Target: heavy metal transport/detoxification protein from Planctomycetia

Target sequence: MSLLSRRSLLLAAAALTIAGLGSSVEARAESPAITYTTIQVKSMHCDACAKKIARKLYAIPGVVEVRADVPKNIAYVVPQKDKVLSPKQMWEAVEAAGFPVASLTGPTGTFQTKPR

Starting nanobody (VHH), numbered sequentially like the target: QVQLVESGGGLVQAGGSLRLSCAASGFTPSIELMAWFRRAPGKEREFVAAIWWSSGDPFYTDSVKGRFTISRDHAKNTVSLQMNSLRPEDTAVYYCATHPARTFDVFWGQGTRVTVSA

Here is the predicted structure of the unmutated complex.
């Protein structure tokens, strides 16, 4: 009864509600606004290298994900939502794992030398 | 999508033990790492332990080394955290986390509460 008339109403506006099919951004649709850091490592030749780096980065408060692209010598560091990680801490963590850093790019800037 | 369900939390006296479990479903794409984080009252979420899914290599934050053991069961798609010699400062909500390949999303479980009384 009422659902049928509501469905009719919705069908009459179906293009509008169906228009929501591609833009159902609202429900789970928050595209993750991830503000991650990219760290170019001078030499990260193997998975074991990437794991050593990840262990040090996970120790930084606010780090929730570390990923590596070994062929490209890149580590990615994902912060907890609304946390701004220290570029210096991340640079030093990679050095502490035994690997020199070529550059670091994050939300606060790009660094070609160790940040202050 | 990946879904994570934690269990095993509860109330325990200091010096006691608990075993947490996290069952993962919907692995597409495949899991690279499973982790436990915790949030104590009034604090940010902090890393506790992780295990690389393929190799089974574990690693831990310093404050839990020697007391906590993370393990995985490939057949059940489950990661577990054995927590021994518990202290009041281990009181927190414990979250299981995983990272799908090809995105930087982090999927979290709902959390399981651990309370350690003096």
């Amino acid at each position: 009864m009422s659902l049928l008339s509501r469905r009719s109403l919705l069908l009459a506006a179906a293009a509008l509600t169906i228009a929501g099919l591609g833009s159902s951004v609202e429900a789970r649709a928050e595209s993750p606004a991830i503000t991650y850091t990219t760290i170019q490592v001078k030499s990260m030749h193997c998975d074991a290298c990437a794991k050593k780096i990840a262990r040090k980065l996970y120790a930084i408060p606010g780090v929730v994900e570390v990923r590596a692209d070994v062929p490209k010598n890149i580590a990615y560091v994902v912060p907890q939502k609304d946390k701004v990680l220290s570029p210096k801490q991340m640079w030093e963590a990679v050095e502490a794992a035994g690997f020199p850093v070529a550059s670091l790019t994050g939300p606060t800037g790009t660094f070609q030398t160790k940040p202050r | 999508q990946v879904q994570l369900v934690e269990s095993g939390g509860g109330l325990v006296q200091a010096g006691g033990s608990l075993r947490l479990s996290c069952a993962a479903s919907g692995f597409t794409p495949s899991i690279e790492l499973m982790a436990w984080f915790r949030r104590a009252p009034g604090k940010e979420r902090e890393f506790v332990a992780a295990i690389w899914w393929s190799s089974g290599d574990p690693f831990y934050t310093d404050s839990v080394k020697g007391r906590f053991t993370i393990s995985r069961d490939h057949a059940k798609n489950t990661v577990s955290l054995q927590m021994n010699s518990l202290r009041p400062e281990d009181t927190a909500v414990y979250y299981c986390a995983t990272h799908p390949a090809r995105t930087f999303d982090v999927f979290w479980g709902q959390g399981t509460r651990v309370t350690v009384s003096a």

All structures and binding changes were predicted by a computational model, and none was measured.

## Mutant 1: Glu32Gly + His99Gly

The Glu32Gly + His99Gly mutant was expected to bind far more weakly than the starting design. Glu32 in CDR1 had formed a salt bridge with target Arg67, while His99 in CDR3 had hydrogen-bonded to the backbone of target Val64 and rested against Glu65 on the same strand. Glycine has no side chain to do either job, which probably loosened the hold on that strand. No reliable bound structure emerged.

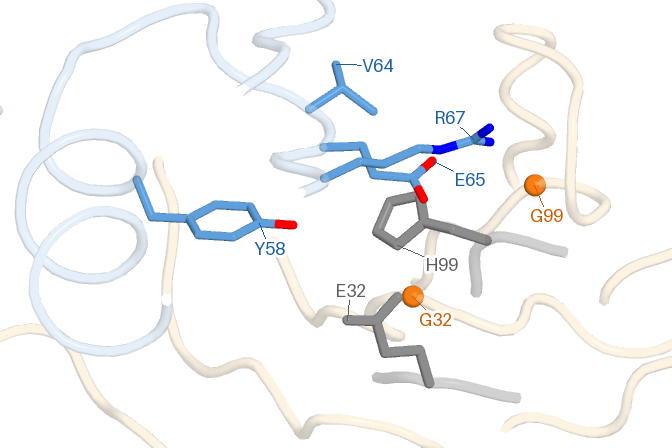
Glu32Gly + His99Gly, with old side chains in gray, new ones in orange, and target Tyr58, Val64, Glu65 and Arg67 in blue. Each close-up shows one of several predicted models, with close polar atoms joined by dashes; the text goes by what most predictions agree on, which may be fewer bonds.

## Mutant 2: Phe104Trp

For Phe104Trp, predicted affinity declined relative to the start. Phe104 in CDR3 had nestled among target Tyr36, Arg67, Tyr76 and Val78. Tryptophan kept all of these but Tyr36, and the binder shifted on the target, suggesting that the larger ring system did not fit the same space.

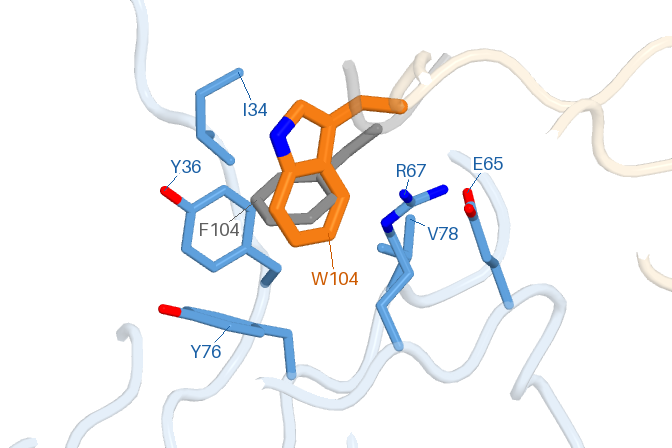
Phe104Trp among target Tyr36, Arg67, Tyr76 and Val78.

## Mutant 3: Trp52Gln + Ala101Asn

The binder carrying Trp52Gln + Ala101Asn was modelled as binding much less tightly than the start. Trp52 in CDR2 had covered Lys51 and Ala54 on a target helix, whereas Ala101 in CDR3 had only grazed target Arg67. The mutant could not be placed with confidence. Trading a broad ring for a polar amide plausibly cost packing against the helix, but neither mutation was tested alone.

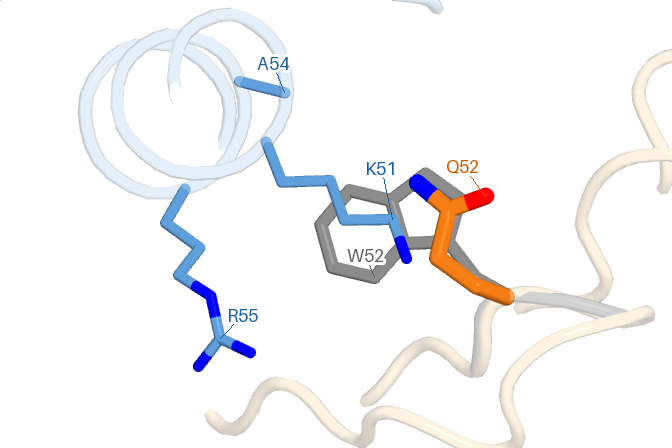
Trp52Gln, overlaid on the earlier pose, beside target Lys51, Ala54 and Arg55.

## Mutant 4: Trp52Phe + Phe104Glu

With Trp52Phe + Phe104Glu, the computed complex became far weaker than the starting one, and its geometry was uncertain. Binder position 52 stayed aromatic but had less surface to offer target Lys51 and Ala54. Position 104 gained a charge where a nonpolar ring had met target Tyr36, Tyr76 and Val78. Either change could have hurt, and any attraction to target Arg67 apparently did not compensate.

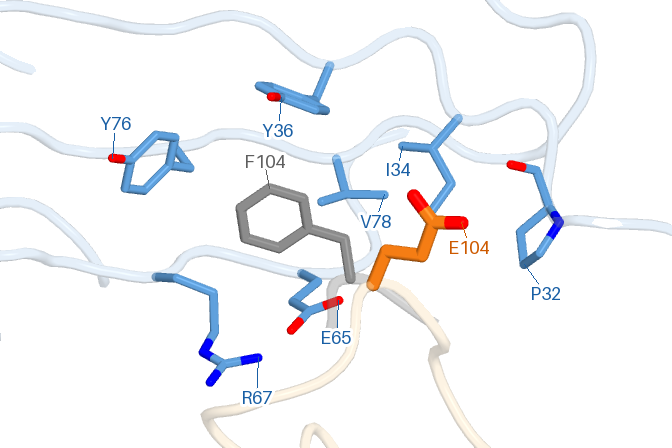
Phe104Glu, overlaid on the earlier pose, near target Tyr36, Arg67, Tyr76 and Val78.

## Mutant 5: Asp57Pro + Asp105Phe

Asp57Pro + Asp105Phe was predicted to show much weaker binding than the start. Asp57 in CDR2 had paired with the positive charge of target Lys51, and Asp105 in CDR3 had leaned on target Pro32. Proline removes the charge and restricts the backbone, while phenylalanine adds bulk beside a target loop. Without a dependable structure, both remained possible causes.

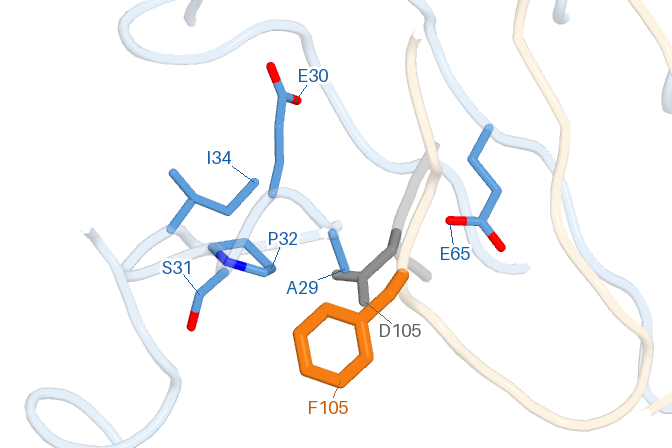
Asp105Phe beside target Ala29, Glu30, Ser31 and Pro32.

## Mutant 6: Phe59Trp + Phe104Asp

For Phe59Trp + Phe104Asp, computed affinity fell far below that of the start, with no convincing placement of the binder. Phe59 in CDR2 had lain against Arg55 and Tyr58 of the target helix. Tryptophan may have crowded them, and the short, charged aspartate was probably a poor match for the largely nonpolar patch that binder Phe104 had covered.

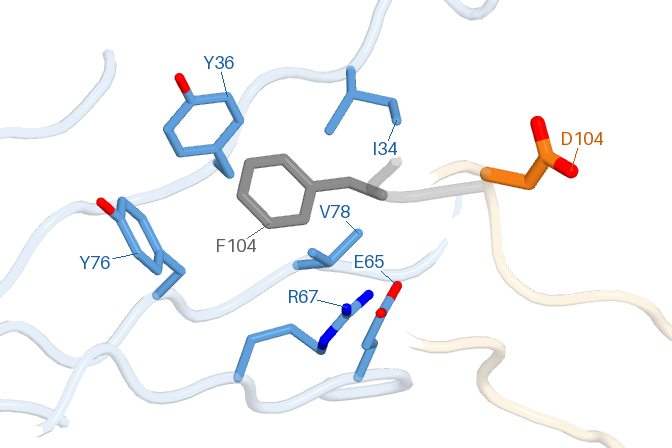
Phe104Asp, overlaid on the earlier pose, with target Tyr36, Glu65, Arg67 and Tyr76.

## Mutant 7: His99Gly + Phe104Tyr

The His99Gly + Phe104Tyr binder was predicted to hold the target far less tightly than the start. It lacked the side chain that had reached target Val64 and Glu65, and carried an extra hydroxyl on the ring that had faced target Tyr76 and Val78. Its bound arrangement was unresolved, and this result alone could not separate the two effects.

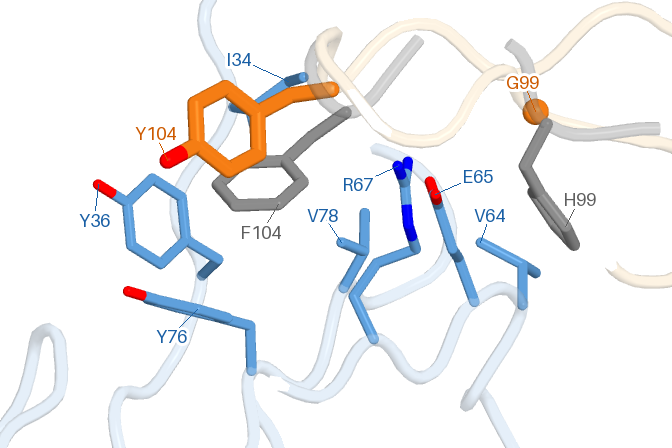
His99Gly + Phe104Tyr, overlaid on the earlier pose, with target Tyr36, Val64, Glu65 and Tyr76.

## Mutant 8: Pro100Leu

With Pro100Leu, the modelled complex stayed about as strong as the starting one. This CDR3 residue hydrogen-bonded to target Arg67 through its backbone both before and after, which may explain why the side chain mattered little. Elsewhere, binder Trp52 lost touch with target Ala54. The mutation was not kept at this step.

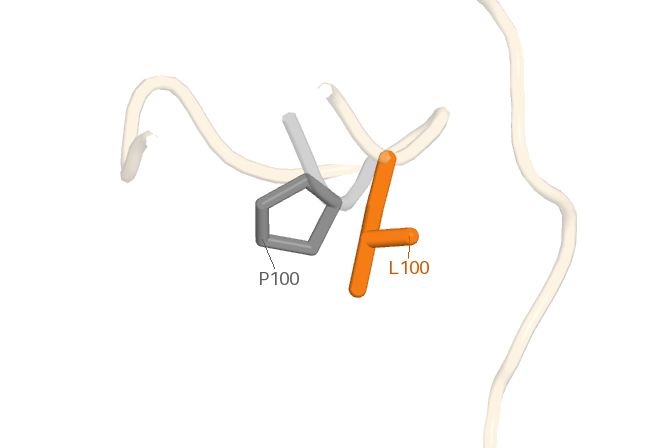
Pro100Leu, with the old binder overlaid on the new pose and no target residue near enough to draw.

## Mutant 9: Glu32Trp + His99Asn

Glu32Trp + His99Asn was expected to bind far more weakly than the start, and gave no trustworthy complex. Tryptophan could not replace the salt bridge from binder Glu32 to target Arg67. Asparagine can form hydrogen bonds, but it is shorter than histidine and may have fallen short of the target Val64 backbone.

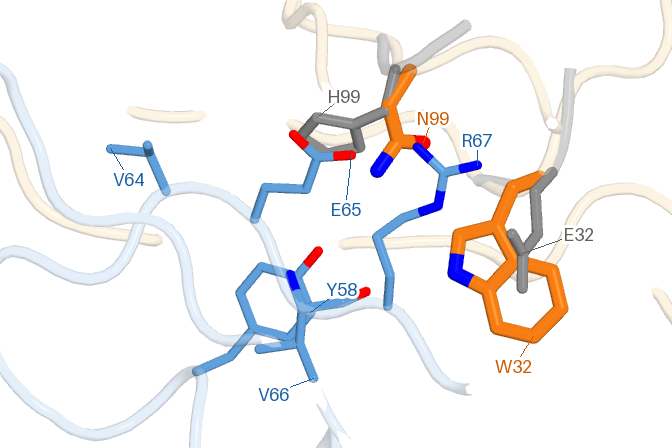
Glu32Trp + His99Asn, overlaid on the earlier pose, along target Val64, Glu65, Val66 and Arg67.

## Mutant 10: Phe104Tyr

For Phe104Tyr alone, predicted affinity dropped below that of the start. The binder moved, and the ring kept its contact with target Tyr36 but left Arg67, Tyr76 and Val78. As with tryptophan, a side chain larger than phenylalanine seemed hard to accommodate. The loss was smaller than in mutant 7, implying that His99Gly had done harm of its own there.

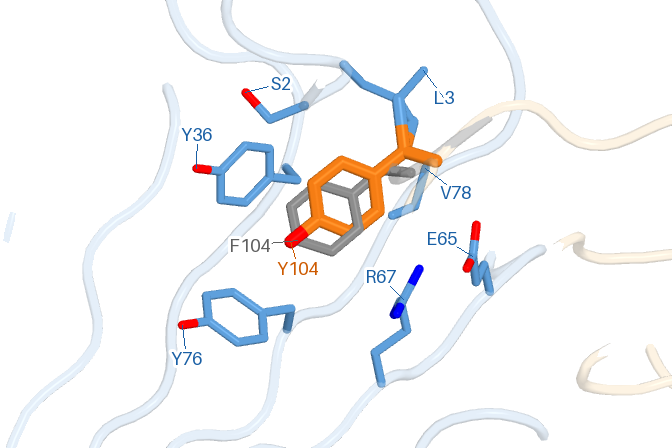
Phe104Tyr with target Tyr36, Arg67, Tyr76 and Val78.

## Mutant 11: Phe59Ala + Phe104Gly

The binder with Phe59Ala + Phe104Gly was computed to bind much less tightly than the start. The mutations removed the ring facing target Arg55 and Tyr58 and the ring facing the patch around target Tyr76. No clear binding mode remained, presumably because so much nonpolar surface had gone at once.

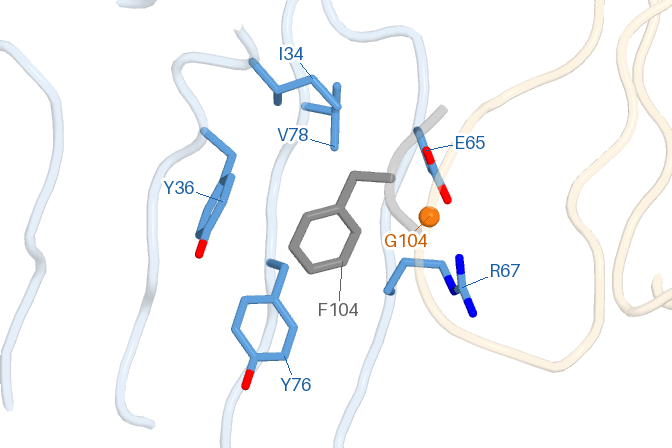
Phe104Gly, overlaid on the earlier pose, opposite target Tyr36, Arg67, Tyr76 and Val78.

## Mutant 12: Phe59Met + His99Pro

Owing to Phe59Met + His99Pro, the predicted complex weakened greatly, leaving the start as the best design so far. Methionine is nonpolar but lacks the flat face that had met target Arg55 and Tyr58. Proline cannot donate a hydrogen bond to the target Val64 backbone and may also have bent CDR3. The structure was too uncertain to check either explanation.

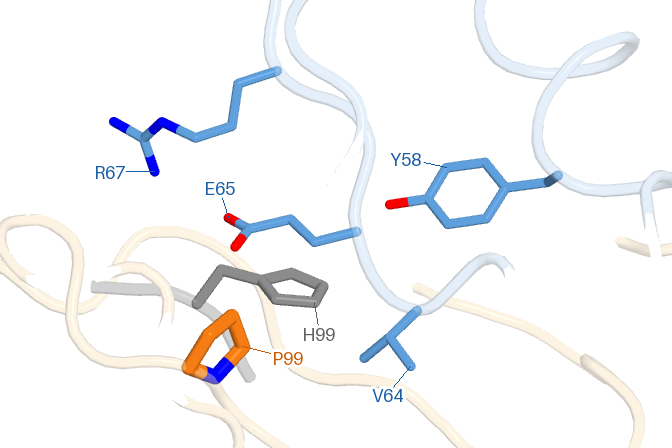
His99Pro near target Tyr58, Val64, Glu65 and Arg67.

## Mutant 13: Ser55Asp + Arg102Asp

Ser55Asp + Arg102Asp was expected to show stronger binding than the start. At position 55 in CDR2, a hydrogen bond to target Lys51 became a salt bridge. Position 102 in CDR3 only brushed target Arg67 before and after, though reversing its charge may have eased repulsion. Both mutations put acids near basic target residues, and their separate shares were unknown. Both were carried forward.

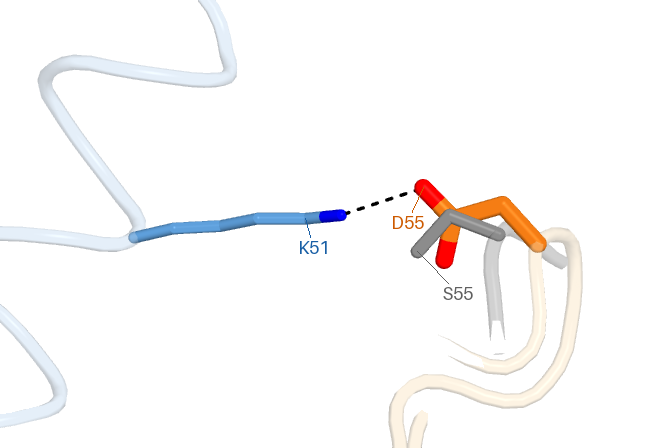
Ser55Asp beside target Lys51.

## Mutant 14: Pro100Leu + Phe104Ile

For Pro100Leu + Phe104Ile, predicted affinity improved over mutant 13, the best design so far. Binder Leu100 kept the backbone hydrogen bond to target Arg67, while Ile104 left the phenylalanine's patch and settled against target Pro32. Elsewhere, binder Val2 gained contact with target Ala27 and binder Asp105 with target Ser31, and the salt bridge from binder Glu32 to target Arg67 re-formed.

A compact nonpolar side chain may have let CDR3 sit better against the target loop. Pro100Leu had been neutral alone, but in a different background, so the gain could not be assigned firmly to isoleucine. Both mutations were kept.

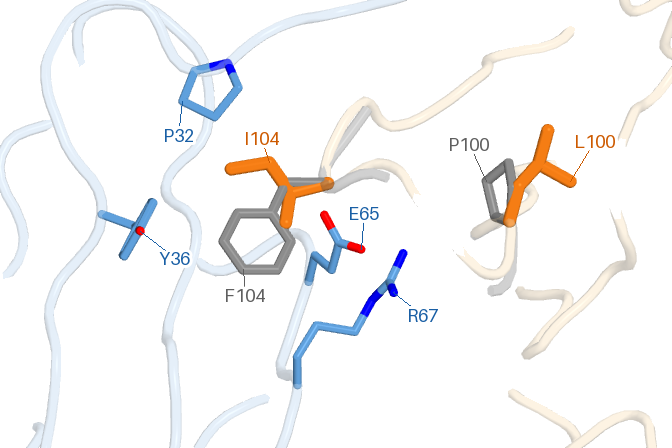
Pro100Leu + Phe104Ile, with the old binder overlaid on the new pose, near target Pro32, Tyr36, Glu65 and Arg67.

## Mutant 15: Thr103Ile

The Thr103Ile binder was modelled as binding less tightly than mutant 14. This CDR3 position kept its backbone hydrogen bond to target Arg67, but the binder shifted. Its framework residues Val2 and Leu4 came away from target Ala27, breaking the backbone hydrogen bond made by Val2. The local contacts did not explain this distant loss, and threonine was retained.

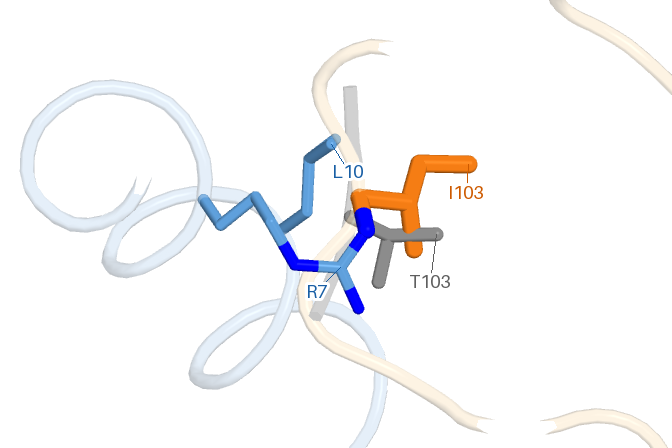
Thr103Ile, with the old binder overlaid on the new pose, near target Arg7 and Leu10.

## Mutant 16: His99Tyr

Owing to His99Tyr, the computed complex strengthened relative to mutant 14. Tyrosine preserved the hydrogen bond to the target Val64 backbone and the packing against Glu65. It gave up a contact that histidine had by then made with target Tyr58, which binder Leu33 now touched. Binder Leu4 gained a backbone hydrogen bond with target Val25 and binder Asp105 met target Glu30, although binder Asp57 lost its salt bridge to target Lys51. The longer polar aromatic side chain may have held the same anchor while letting the binder seat better. The mutation was kept.

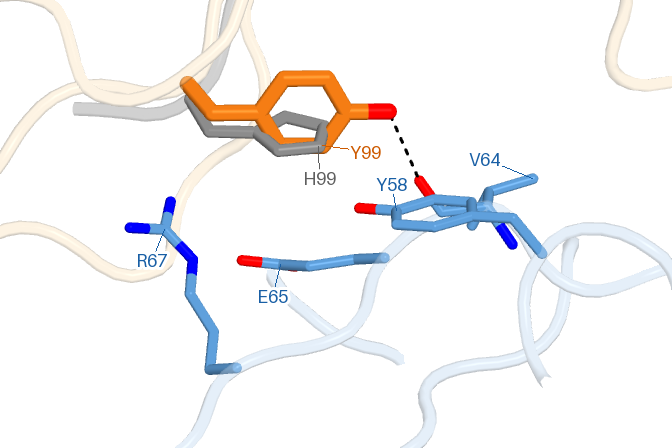
His99Tyr with target Tyr58, Val64, Glu65 and Arg67.

## The resulting design

The best design overall was mutant 16, carrying Ser55Asp + His99Tyr + Pro100Leu + Arg102Asp + Phe104Ile. It was predicted to bind far better than the start, with a confidently modelled interface.

Final sequence: QVQLVESGGGLVQAGGSLRLSCAASGFTPSIELMAWFRRAPGKEREFVAAIWWSDGDPFYTDSVKGRFTISRDHAKNTVSLQMNSLRPEDTAVYYCATYLADTIDVFWGQGTRVTVSA

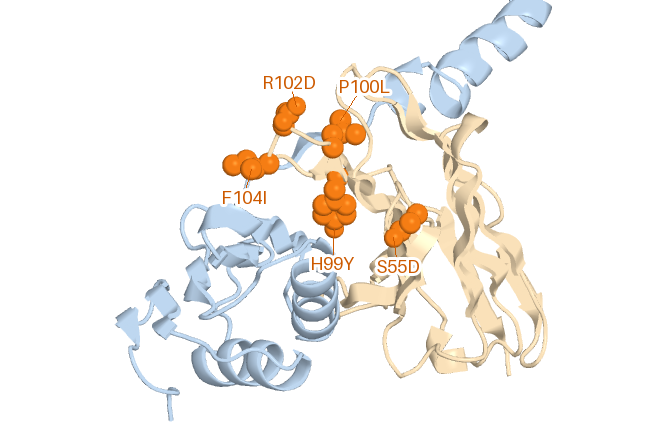
The final complex, with the target in pale blue, the binder in pale orange and side chains that differ from the start as orange spheres.

## What the target wanted

At the target helix, the predictions favored binder aromatics flanked by acids. Trp52 covered target Lys51 and Ala54, and Phe37, Phe47 and Phe59 gathered around target Tyr58. Binder Asp55 and Asp57 ended up paired with target Lys51 and Arg55, respectively.

Along the target strand from Val64 to Arg67, they favored a hydrogen-bonding aromatic at binder position 99, with tyrosine ahead of histidine. Target Arg67 was held by the acid of binder Glu32 and the backbones of positions 100 and 103. Proline and leucine both served at 100, while threonine outranked isoleucine at 103. At 104, a nonpolar side chain no larger than phenylalanine fared best.

The framework also carried part of the final interface. Binder Val2, Leu4 and Trp108, along with Val106 in CDR3, paired backbone to backbone with the target stretch from Val25 to Glu30, and binder Glu44 formed a salt bridge with target Lys83.

The clearest things to avoid were Phe104Trp, Phe104Tyr and Thr103Ile, each of which displaced the binder and lowered predicted affinity, along with glycine at 99. On the weaker evidence of paired mutations, the predictions also disfavored acids or glycine at 104, asparagine or proline at 99, and the replacements tried for binder Glu32, Trp52, Asp57, Phe59 and Asp105.